The target was an ArsR family transcriptional regulator from the TACK group.

Target sequence: MNSELRERVLRELSKDEVLHVREILNRLNVPISALRQVLNEMVEEGLLERFSHGGYTFYRITAEGRSHLAGGASQGASSEAPDDEPSS

Starting minibinder sequence: MSELELLRRILRDIYRELEKIGPSATAEDVRRVVERVLRRYGLSPEEAKRKLEKYKKDIYVRRFLMLIEYPEDFVYNEEEMKYPPFEQ

Predicted complex (target, then binder):
Amino acid sequence: MNSELRERVLRELSKDEVLHVREILNRLNVPISALRQVLNEMVEEGLLERFSHGGYTFYRITAEGRSHLAGGASQGASSEAPDDEPSS
Amino acid sequence: MSELELLRRILRDIYRELEKIGPSATAEDVRRVVERVLRRYGLSPEEAKRKLEKYKKDIYVRRFLMLIEYPEDFVYNEEEMKYPPFEQ
């Protein structure tokens, strides 16, 4: 699975507001076919948005995608009233 | 006129020329249009790239760079051929 690649994509799209697949590829050292596959999957999962701008397709991270990157490891506190639990 | 405003005006001219060709525009057509319009402003593609790289946070700059570097990735879409500023 490409879980490491998915996290790298989320990180890059968290740094910049919008990126084209070529711009993402230039930052990652992976085959373009692998990147396209992962981007399509992440859009279907709601982690990214895809949109066209002037004849080029761009990707943007969603709020769900940011949550997935920032702290998918909820220490069991996300729904149980984390009483000012120190985030670690 | 600011450099960014100049670049956006050039981009508008490029899209007007591409619109005249329509959906049949090839990668070669895109490349020729970019070169022809830039020449009207006294610029080579390389000179334009150097100017554009200073503003790469701007999505219009980003798609301008795409037109220069990746004309083969251009996909004609009538609604996307407009050149209004993107929000802000």
């Amino acid at each position: 699975m490409n879980s490491e690649l998915r996290e790298r994509v989320l990180r890059e799209l968290s740094k910049d507001e919008v990126l084209h697949v070529r711009e993402i590829l230039n930052r990652l050292n992976v085959p373009i076919s692998a990147l396209r596959q992962v981007l399509n999957e992440m859009v279907e999962e709601g982690l990214l948005e895809r949109f066209s701008h002037g004849g080029y397709t761009f990707y943007r991270i969603t709020a769900e995608g940011r949550s997935h990157l920032a702290g998918g490891a909820s220490q069991g506190a996300s729904s149980e009233a984390p009483d000012d639990e120190p985030s670690s | 006129m600011s450099e960014l405003e100049l670049l956006r005006r050039i981009l508008r001219d490029i899209y007007r020329e591409l619109e005249k060709i329509g959906p049949s525009a090839t990668a070669e057509d895109v490349r020729r249009v970019v070169e022809r319009v830039l020449r009207r402003y006294g610029l080579s593609p390389e000179e334009a790239k150097r100017k554009l790289e200073k503003y790469k946070k701007d999505i219009y700059v980003r798609r301008f760079l795409m037109l220069i570097e990746y004309p083969e990735d251009f996909v004609y879409n009538e609604e996307e051929m407009k050149y209004p500023p993107f929000e802000q």

All structures and outcomes described here were predicted by a structural model and have not been verified by measurement.

The first variant combined I59N, Y70D and V75L. In the binder's fourth helix, Ile59 had rested against target Phe51, His53 and Phe58. In the following loop, Tyr70 had contacted target Arg22 and Tyr56, and Val75 had made a backbone hydrogen bond with target Gly55. Relative to the starting design, the variant was predicted to be a much poorer binder. It could not be placed reliably on the target, although replacing large nonpolar surfaces with small polar groups plausibly contributed.

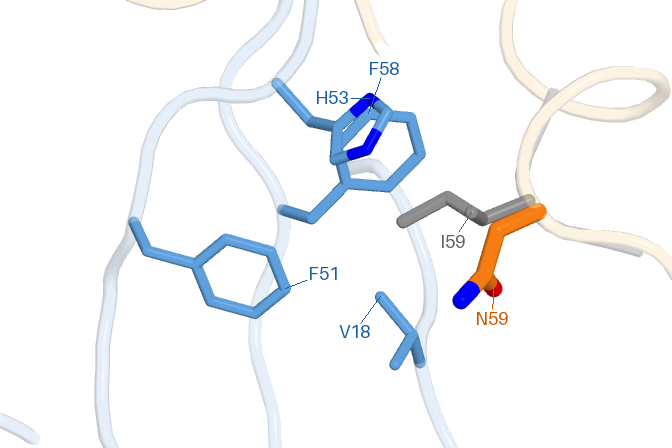
I59N near target Phe51, His53 and Phe58, overlaid on the earlier pose, with the old side chain gray, the new one orange and target residues blue. Throughout, dashed lines are the polar contacts of just the one model drawn; the text counts only contacts that most of the models share.

Y70Q was paired with E80H, at a loop glutamate that had hydrogen-bonded to target Ser52 and the Gly55 backbone. The pair amounted to a predicted loss for binding. The binding geometry was uncertain, so neither the missing tyrosine ring nor the missing carboxylate could be singled out.

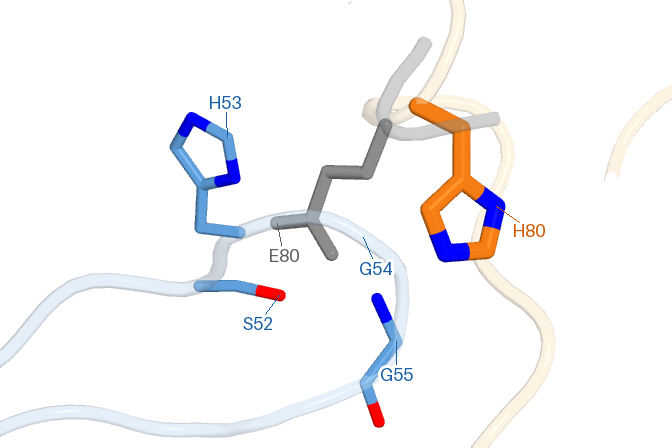
E80H beside target Ser52, His53, Gly54 and Gly55.

R62V, L67M and E72Y were tested together. In the fourth helix, Arg62 had formed a salt bridge with target Glu23 and a hydrogen bond to the Val18 backbone, while Leu67 had touched target Tyr56. Loop residue Glu72 had only grazed target Arg22. The predicted effect on binding was a reduction. No dependable arrangement emerged, though valine could not have supplied arginine's polar contacts.

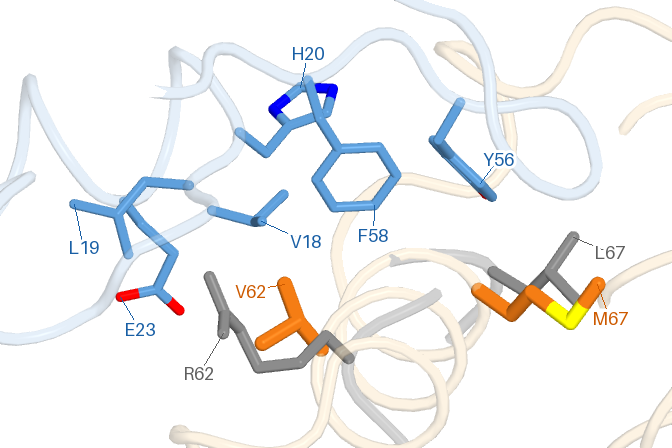
R62V and L67M near target Val18, Glu23 and Tyr56.

R63T and D73E altered a helical arginine that had hydrogen-bonded to target His53 and a loop aspartate that had paired with target Arg22 and touched Tyr56. This variant was classed as strongly affinity-enhancing in the model and became the working design. Thr63 kept the hydrogen bond, Glu73 kept the salt bridge and also reached target His20, and binder Arg62 and Met66 gained contact with target Phe58. A compact threonine and a longer acid may have allowed a closer fit, but their contributions were not separated.

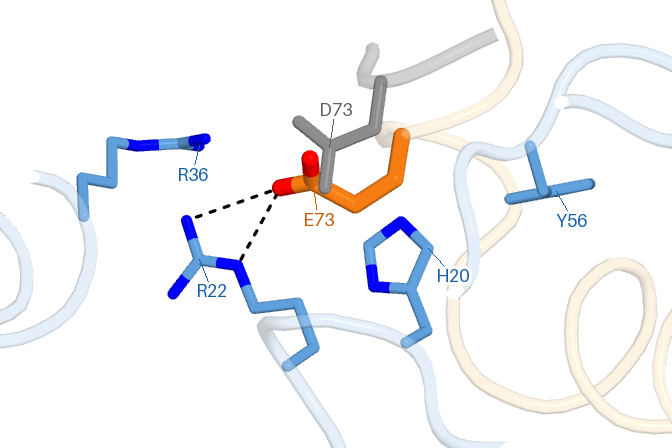
D73E among target His20, Arg22, Arg36 and Tyr56.

I59Y and E80L replaced the isoleucine at the target's aromatic patch and the glutamate bonded to target Ser52 and Gly55. The variant was predicted to bind worse than the working design. Tyr59 reached target Val18 but lost Phe58, and Leu80 merely lay against target Gly54. The ring may have fitted the patch less well, and leucine offered no side-chain hydrogen bonds.

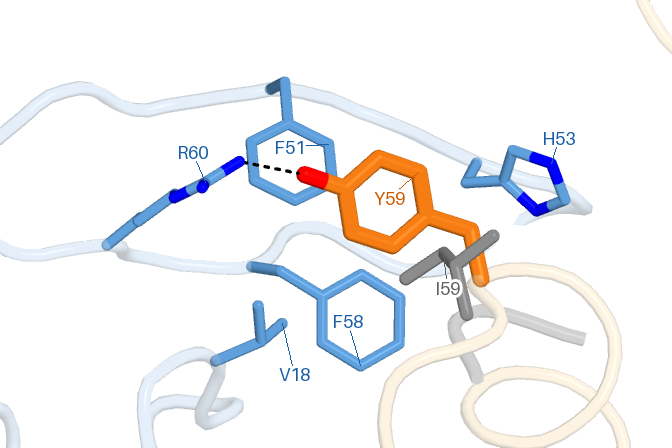
I59Y near target Val18, Phe51, His53 and Phe58.

Y15L, M66Y and P84S came next. Tyr15, in the binder's first helix, had hydrogen-bonded to the target Gly54 backbone. Met66, in the fourth, had nestled among target His20, Glu23, Tyr56 and Phe58, and loop residue Pro84 had made no lasting contact. The changes were predicted to destabilize the complex greatly. Leu15 lost its hydrogen bond, Tyr66 added one to target Glu23, and Ser84 stayed uninvolved. The lost bond or the bulk of the new ring may have outweighed that addition.

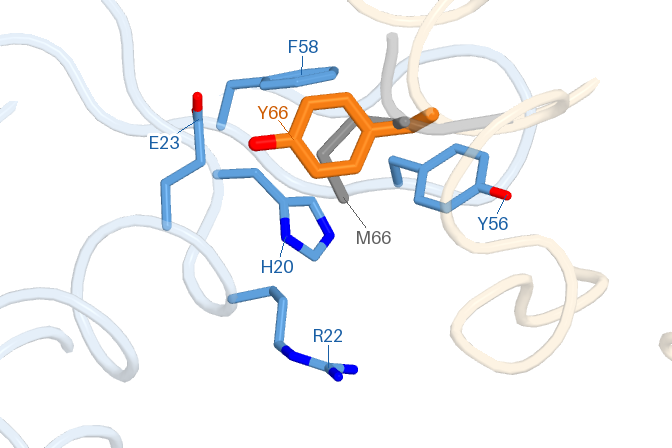
M66Y among target His20, Glu23, Tyr56 and Phe58.

M66L was combined with the loop changes V75E and N77R. Val75 had bonded to the target through its backbone, and Asn77 had lacked a persistent partner. Together they gave a better predicted binder, which became the working design. Leu66 retained target His20, Tyr56 and Phe58, Glu75 preserved the backbone bond, and Arg77 hydrogen-bonded to target Ser52. Leucine may have filled the site with less flexibility than methionine, although no change was isolated.

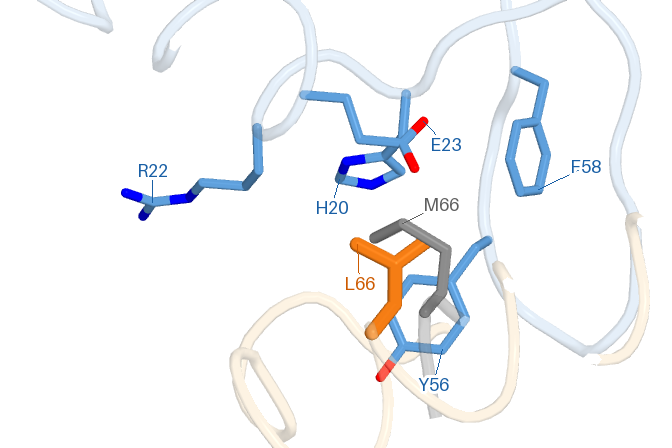
M66L among target His20, Glu23, Tyr56 and Phe58.

R62A, E73A and E75Q removed charges from the binder. Arg62 had paired with target Glu23, Glu73 now bridged target Arg22 and Arg36, and Glu75 bonded through its backbone. The result was a large predicted loss for binding. Ala62 touched only target Phe58 and Ala73 only Tyr56, while Gln75 kept its backbone bond. The vanished salt bridges were the likeliest cause.

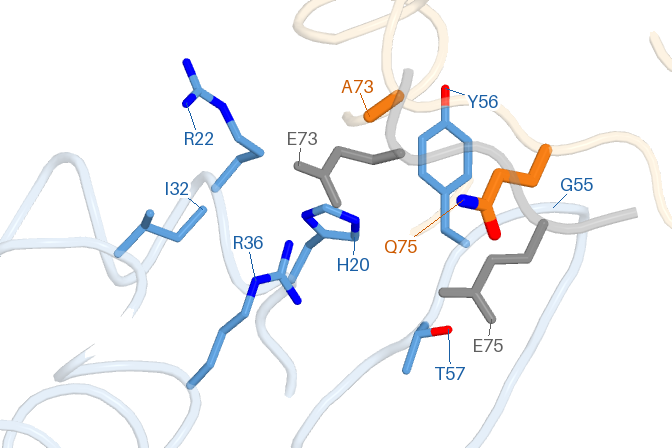
E73A and E75Q near target Arg22, Arg36, Gly55 and Tyr56.

E73A was then paired with Y83D, at a loop position without a stable target contact. The computed effect on binding, judged against the working design, was a steep reduction. Ala73 again lost target His20 and both arginines, while Asp83 remained uninvolved. This pointed to the glutamate as an anchor, whose loss a new hydrogen bond from binder Tyr70 to target Asn26 apparently could not offset.

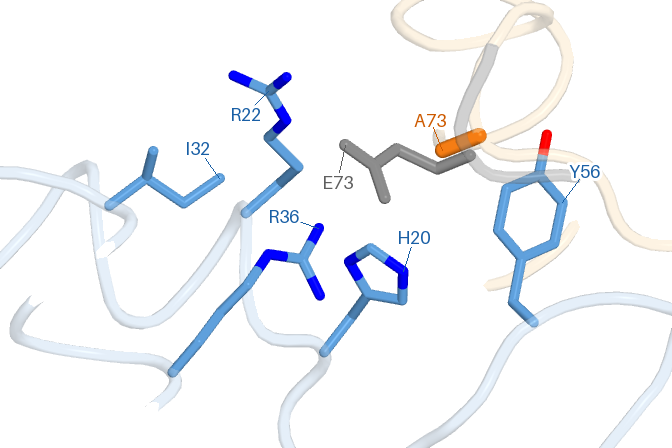
E73A near target His20, Arg22, Arg36 and Tyr56.

P71V, E73D and F74Y fell in the same loop, where Pro71 had brushed target Tyr56, Glu73 had held the arginines, and Phe74 had covered target Gly55 and Tyr56. The variant was classed as strongly affinity-lowering in the model. Its placement was too uncertain to interpret, although a shorter acid or a less rigid loop might have been responsible.

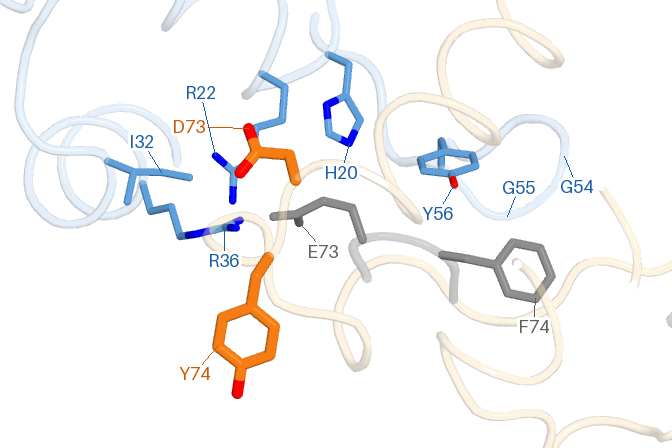
E73D and F74Y near target Arg22, Arg36, Gly55 and Tyr56, overlaid on the earlier pose.

L67F alone enlarged the helical residue lying against target Tyr56. This variant was expected to bind the target less well. Phe67 still touched the tyrosine, but binder Thr63 and Glu80 lost contacts with target Gly54, while binder Pro85 gained contact nearby. The ring may have displaced its neighbours without improving its own fit.

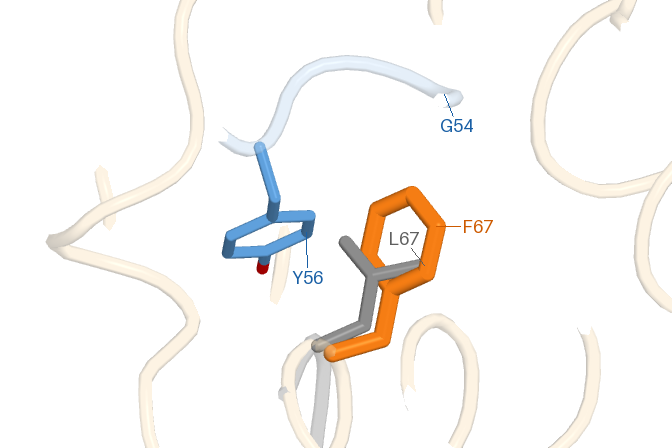
L67F beside target Gly54 and Tyr56.

R62H replaced the arginine that had engaged target Glu23 and the Val18 backbone. The change was predicted to stabilize the complex and was carried into the working design. His62 hydrogen-bonded to target Glu23 and lay against Phe58. Binder Leu66 also reached Glu23, and binder Lys56 took over the salt bridge, despite approaching the like-charged target Arg27. The compact ring seemed to combine polar bonding with closer packing.

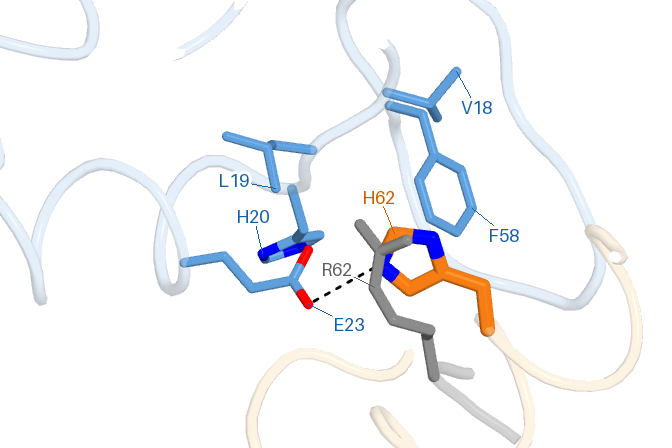
R62H near target Val18, His20, Glu23 and Phe58.

R77G removed a loop side chain that by then hydrogen-bonded to target Ser52 and Thr57. It gave an equivalent predicted binder, and the working design was kept. Gly77 had no lasting contact, and binder Glu80 lost its bonds to the target backbone. These interactions evidently added little, perhaps because water could replace them, suggesting that N77R had not driven the earlier gain.

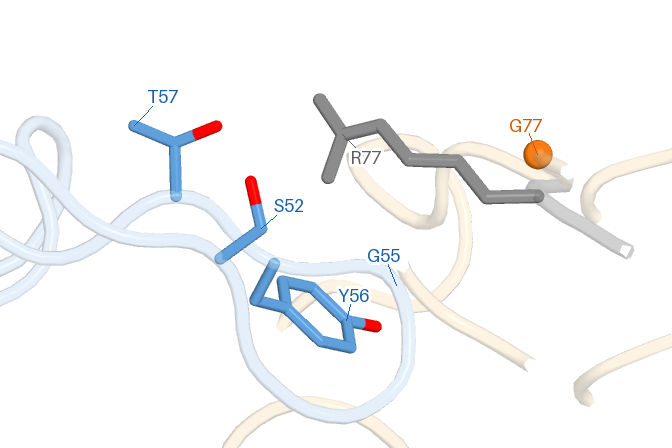
R77G near target Ser52 and Thr57.

L66E and L67M changed the adjacent helical leucines, both of which had touched target Tyr56, with Leu66 also meeting His20, Glu23 and Phe58. They amounted to a major predicted loss for binding. Met67 kept its contact and Glu66 hydrogen-bonded to target His20, but the new acid sat close to target Glu23, which lost its bonds to binder Lys56 and His62. Charge repulsion was the likely explanation.

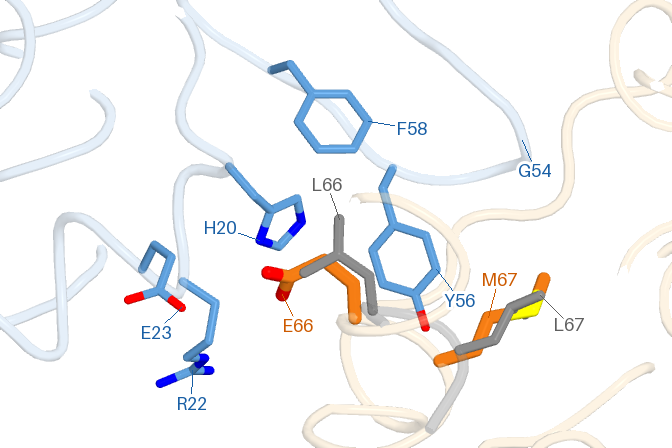
L66E and L67M near target His20, Glu23, Tyr56 and Phe58.

H62R, L66N and E73D altered the histidine bonded to target Glu23, the leucine beside it and the glutamate spanning the target arginines. The predicted effect on binding was a large reduction. Arg62 recovered its salt bridge but lay near target Arg27, Asn66 lost target Glu23 and Phe58, and Asp73 bonded to His20 and Arg22 but no longer reached Arg36. Poorer nonpolar packing and shorter reach probably both mattered.

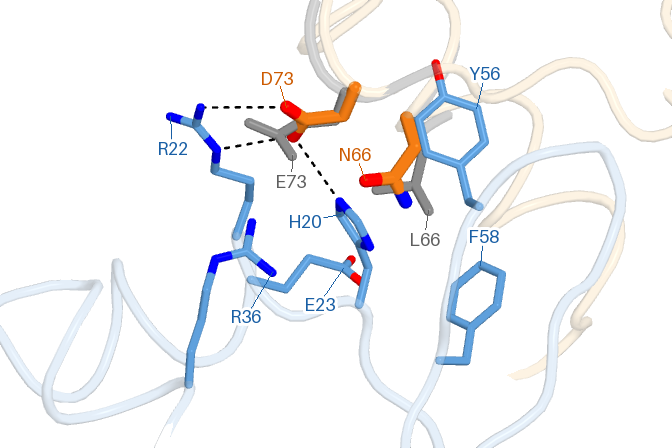
L66N and E73D near target His20, Arg22, Arg36, Tyr56 and Phe58.

E80N shortened and neutralized the loop residue bonded to target Ser52 and the backbone of Gly54 and Gly55. The variant was classed as affinity-preserving in the model and was not adopted. Asn80 only skimmed these residues, so the glutamate's bonds appeared dispensable. The earlier losses involving position 80 may therefore have arisen from the accompanying changes.

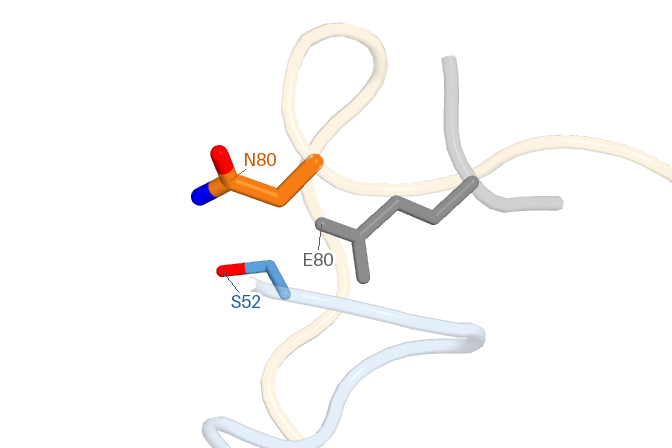
E80N beside target Ser52, with the old binder overlaid on the new pose.

Y60H and Y70R replaced a helical tyrosine resting on target His53 and the loop tyrosine that lay along target Arg22 and bonded to Asn26. The variant was predicted to bind the target more weakly. His60 kept its contact, whereas Arg70 lost the Asn26 bond and brought a positive charge beside target Arg22, a plausible source of repulsion.

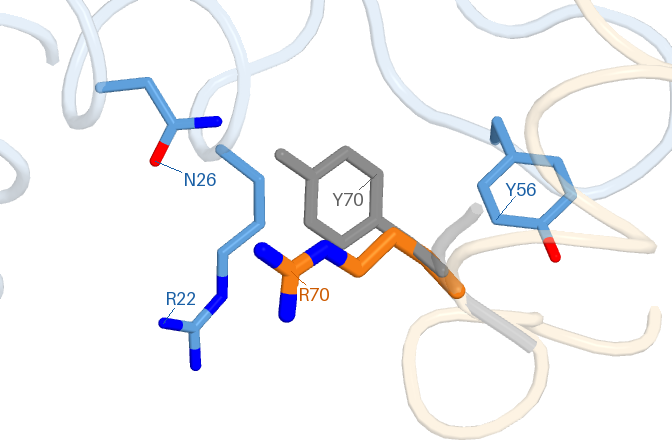
Y70R near target Arg22, Asn26 and Tyr56.

L66A alone trimmed the side chain seated among target His20, Glu23, Tyr56 and Phe58. It was predicted to destabilize the complex severely. Ala66 retained only target Tyr56, including the backbone hydrogen bond, and binder His62 shifted from target Glu23 to the Val18 backbone. The leucine thus appeared both to fill the site and to support its neighbour's position.

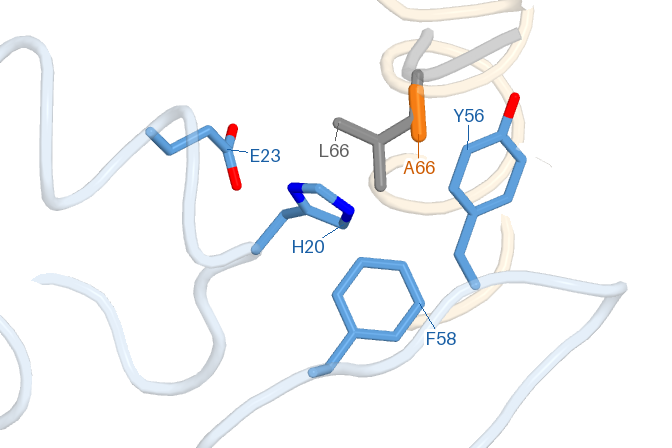
L66A near target His20, Glu23, Tyr56 and Phe58.

The best design overall carried R62H, R63T, M66L, D73E, V75E and N77R. It had a confidently modelled interface and was predicted to bind far better than the starting design.

Final sequence: MSELELLRRILRDIYRELEKIGPSATAEDVRRVVERVLRRYGLSPEEAKRKLEKYKKDIYVHTFLLLIEYPEEFEYREEEMKYPPFEQ

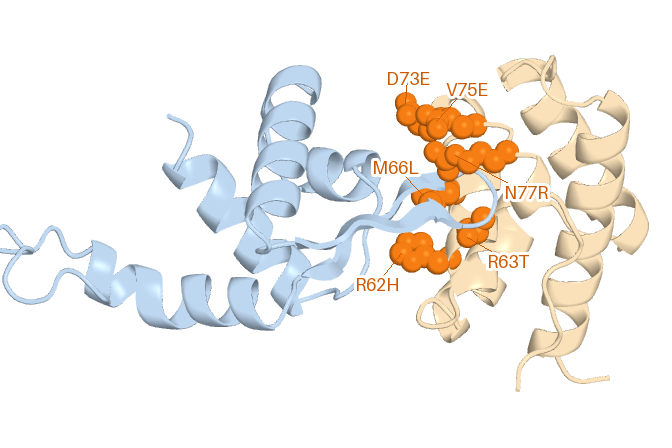
The final complex, with the target pale blue, the binder pale orange and side chains differing from the start as orange spheres.

The predictions favored a binder whose fourth helix and following loop surrounded target Tyr56, with backbone hydrogen bonds from binder positions 66, 70 and 75. Position 66 called for a medium-sized nonpolar side chain such as leucine. Alanine alone fared much worse, as did combinations containing tyrosine, glutamate or asparagine there. Position 73 favored glutamate, long enough to reach target Arg22 and Arg36. At position 62, histidine was preferred to arginine against target Glu23 and Phe58, and at 67, leucine to phenylalanine.

Evidence from combined changes also supported Thr63 at target His53, Ile59 on the aromatic patch, Tyr70 along target Arg22 and Tyr15 at target Gly54. The side-chain bonds at binder positions 77 and 80 were individually expendable. The predictions disfavored acids next to target Glu23, positive charge next to target Arg22, extra bulk around target Tyr56, and shortening of binder residues 66 or 73.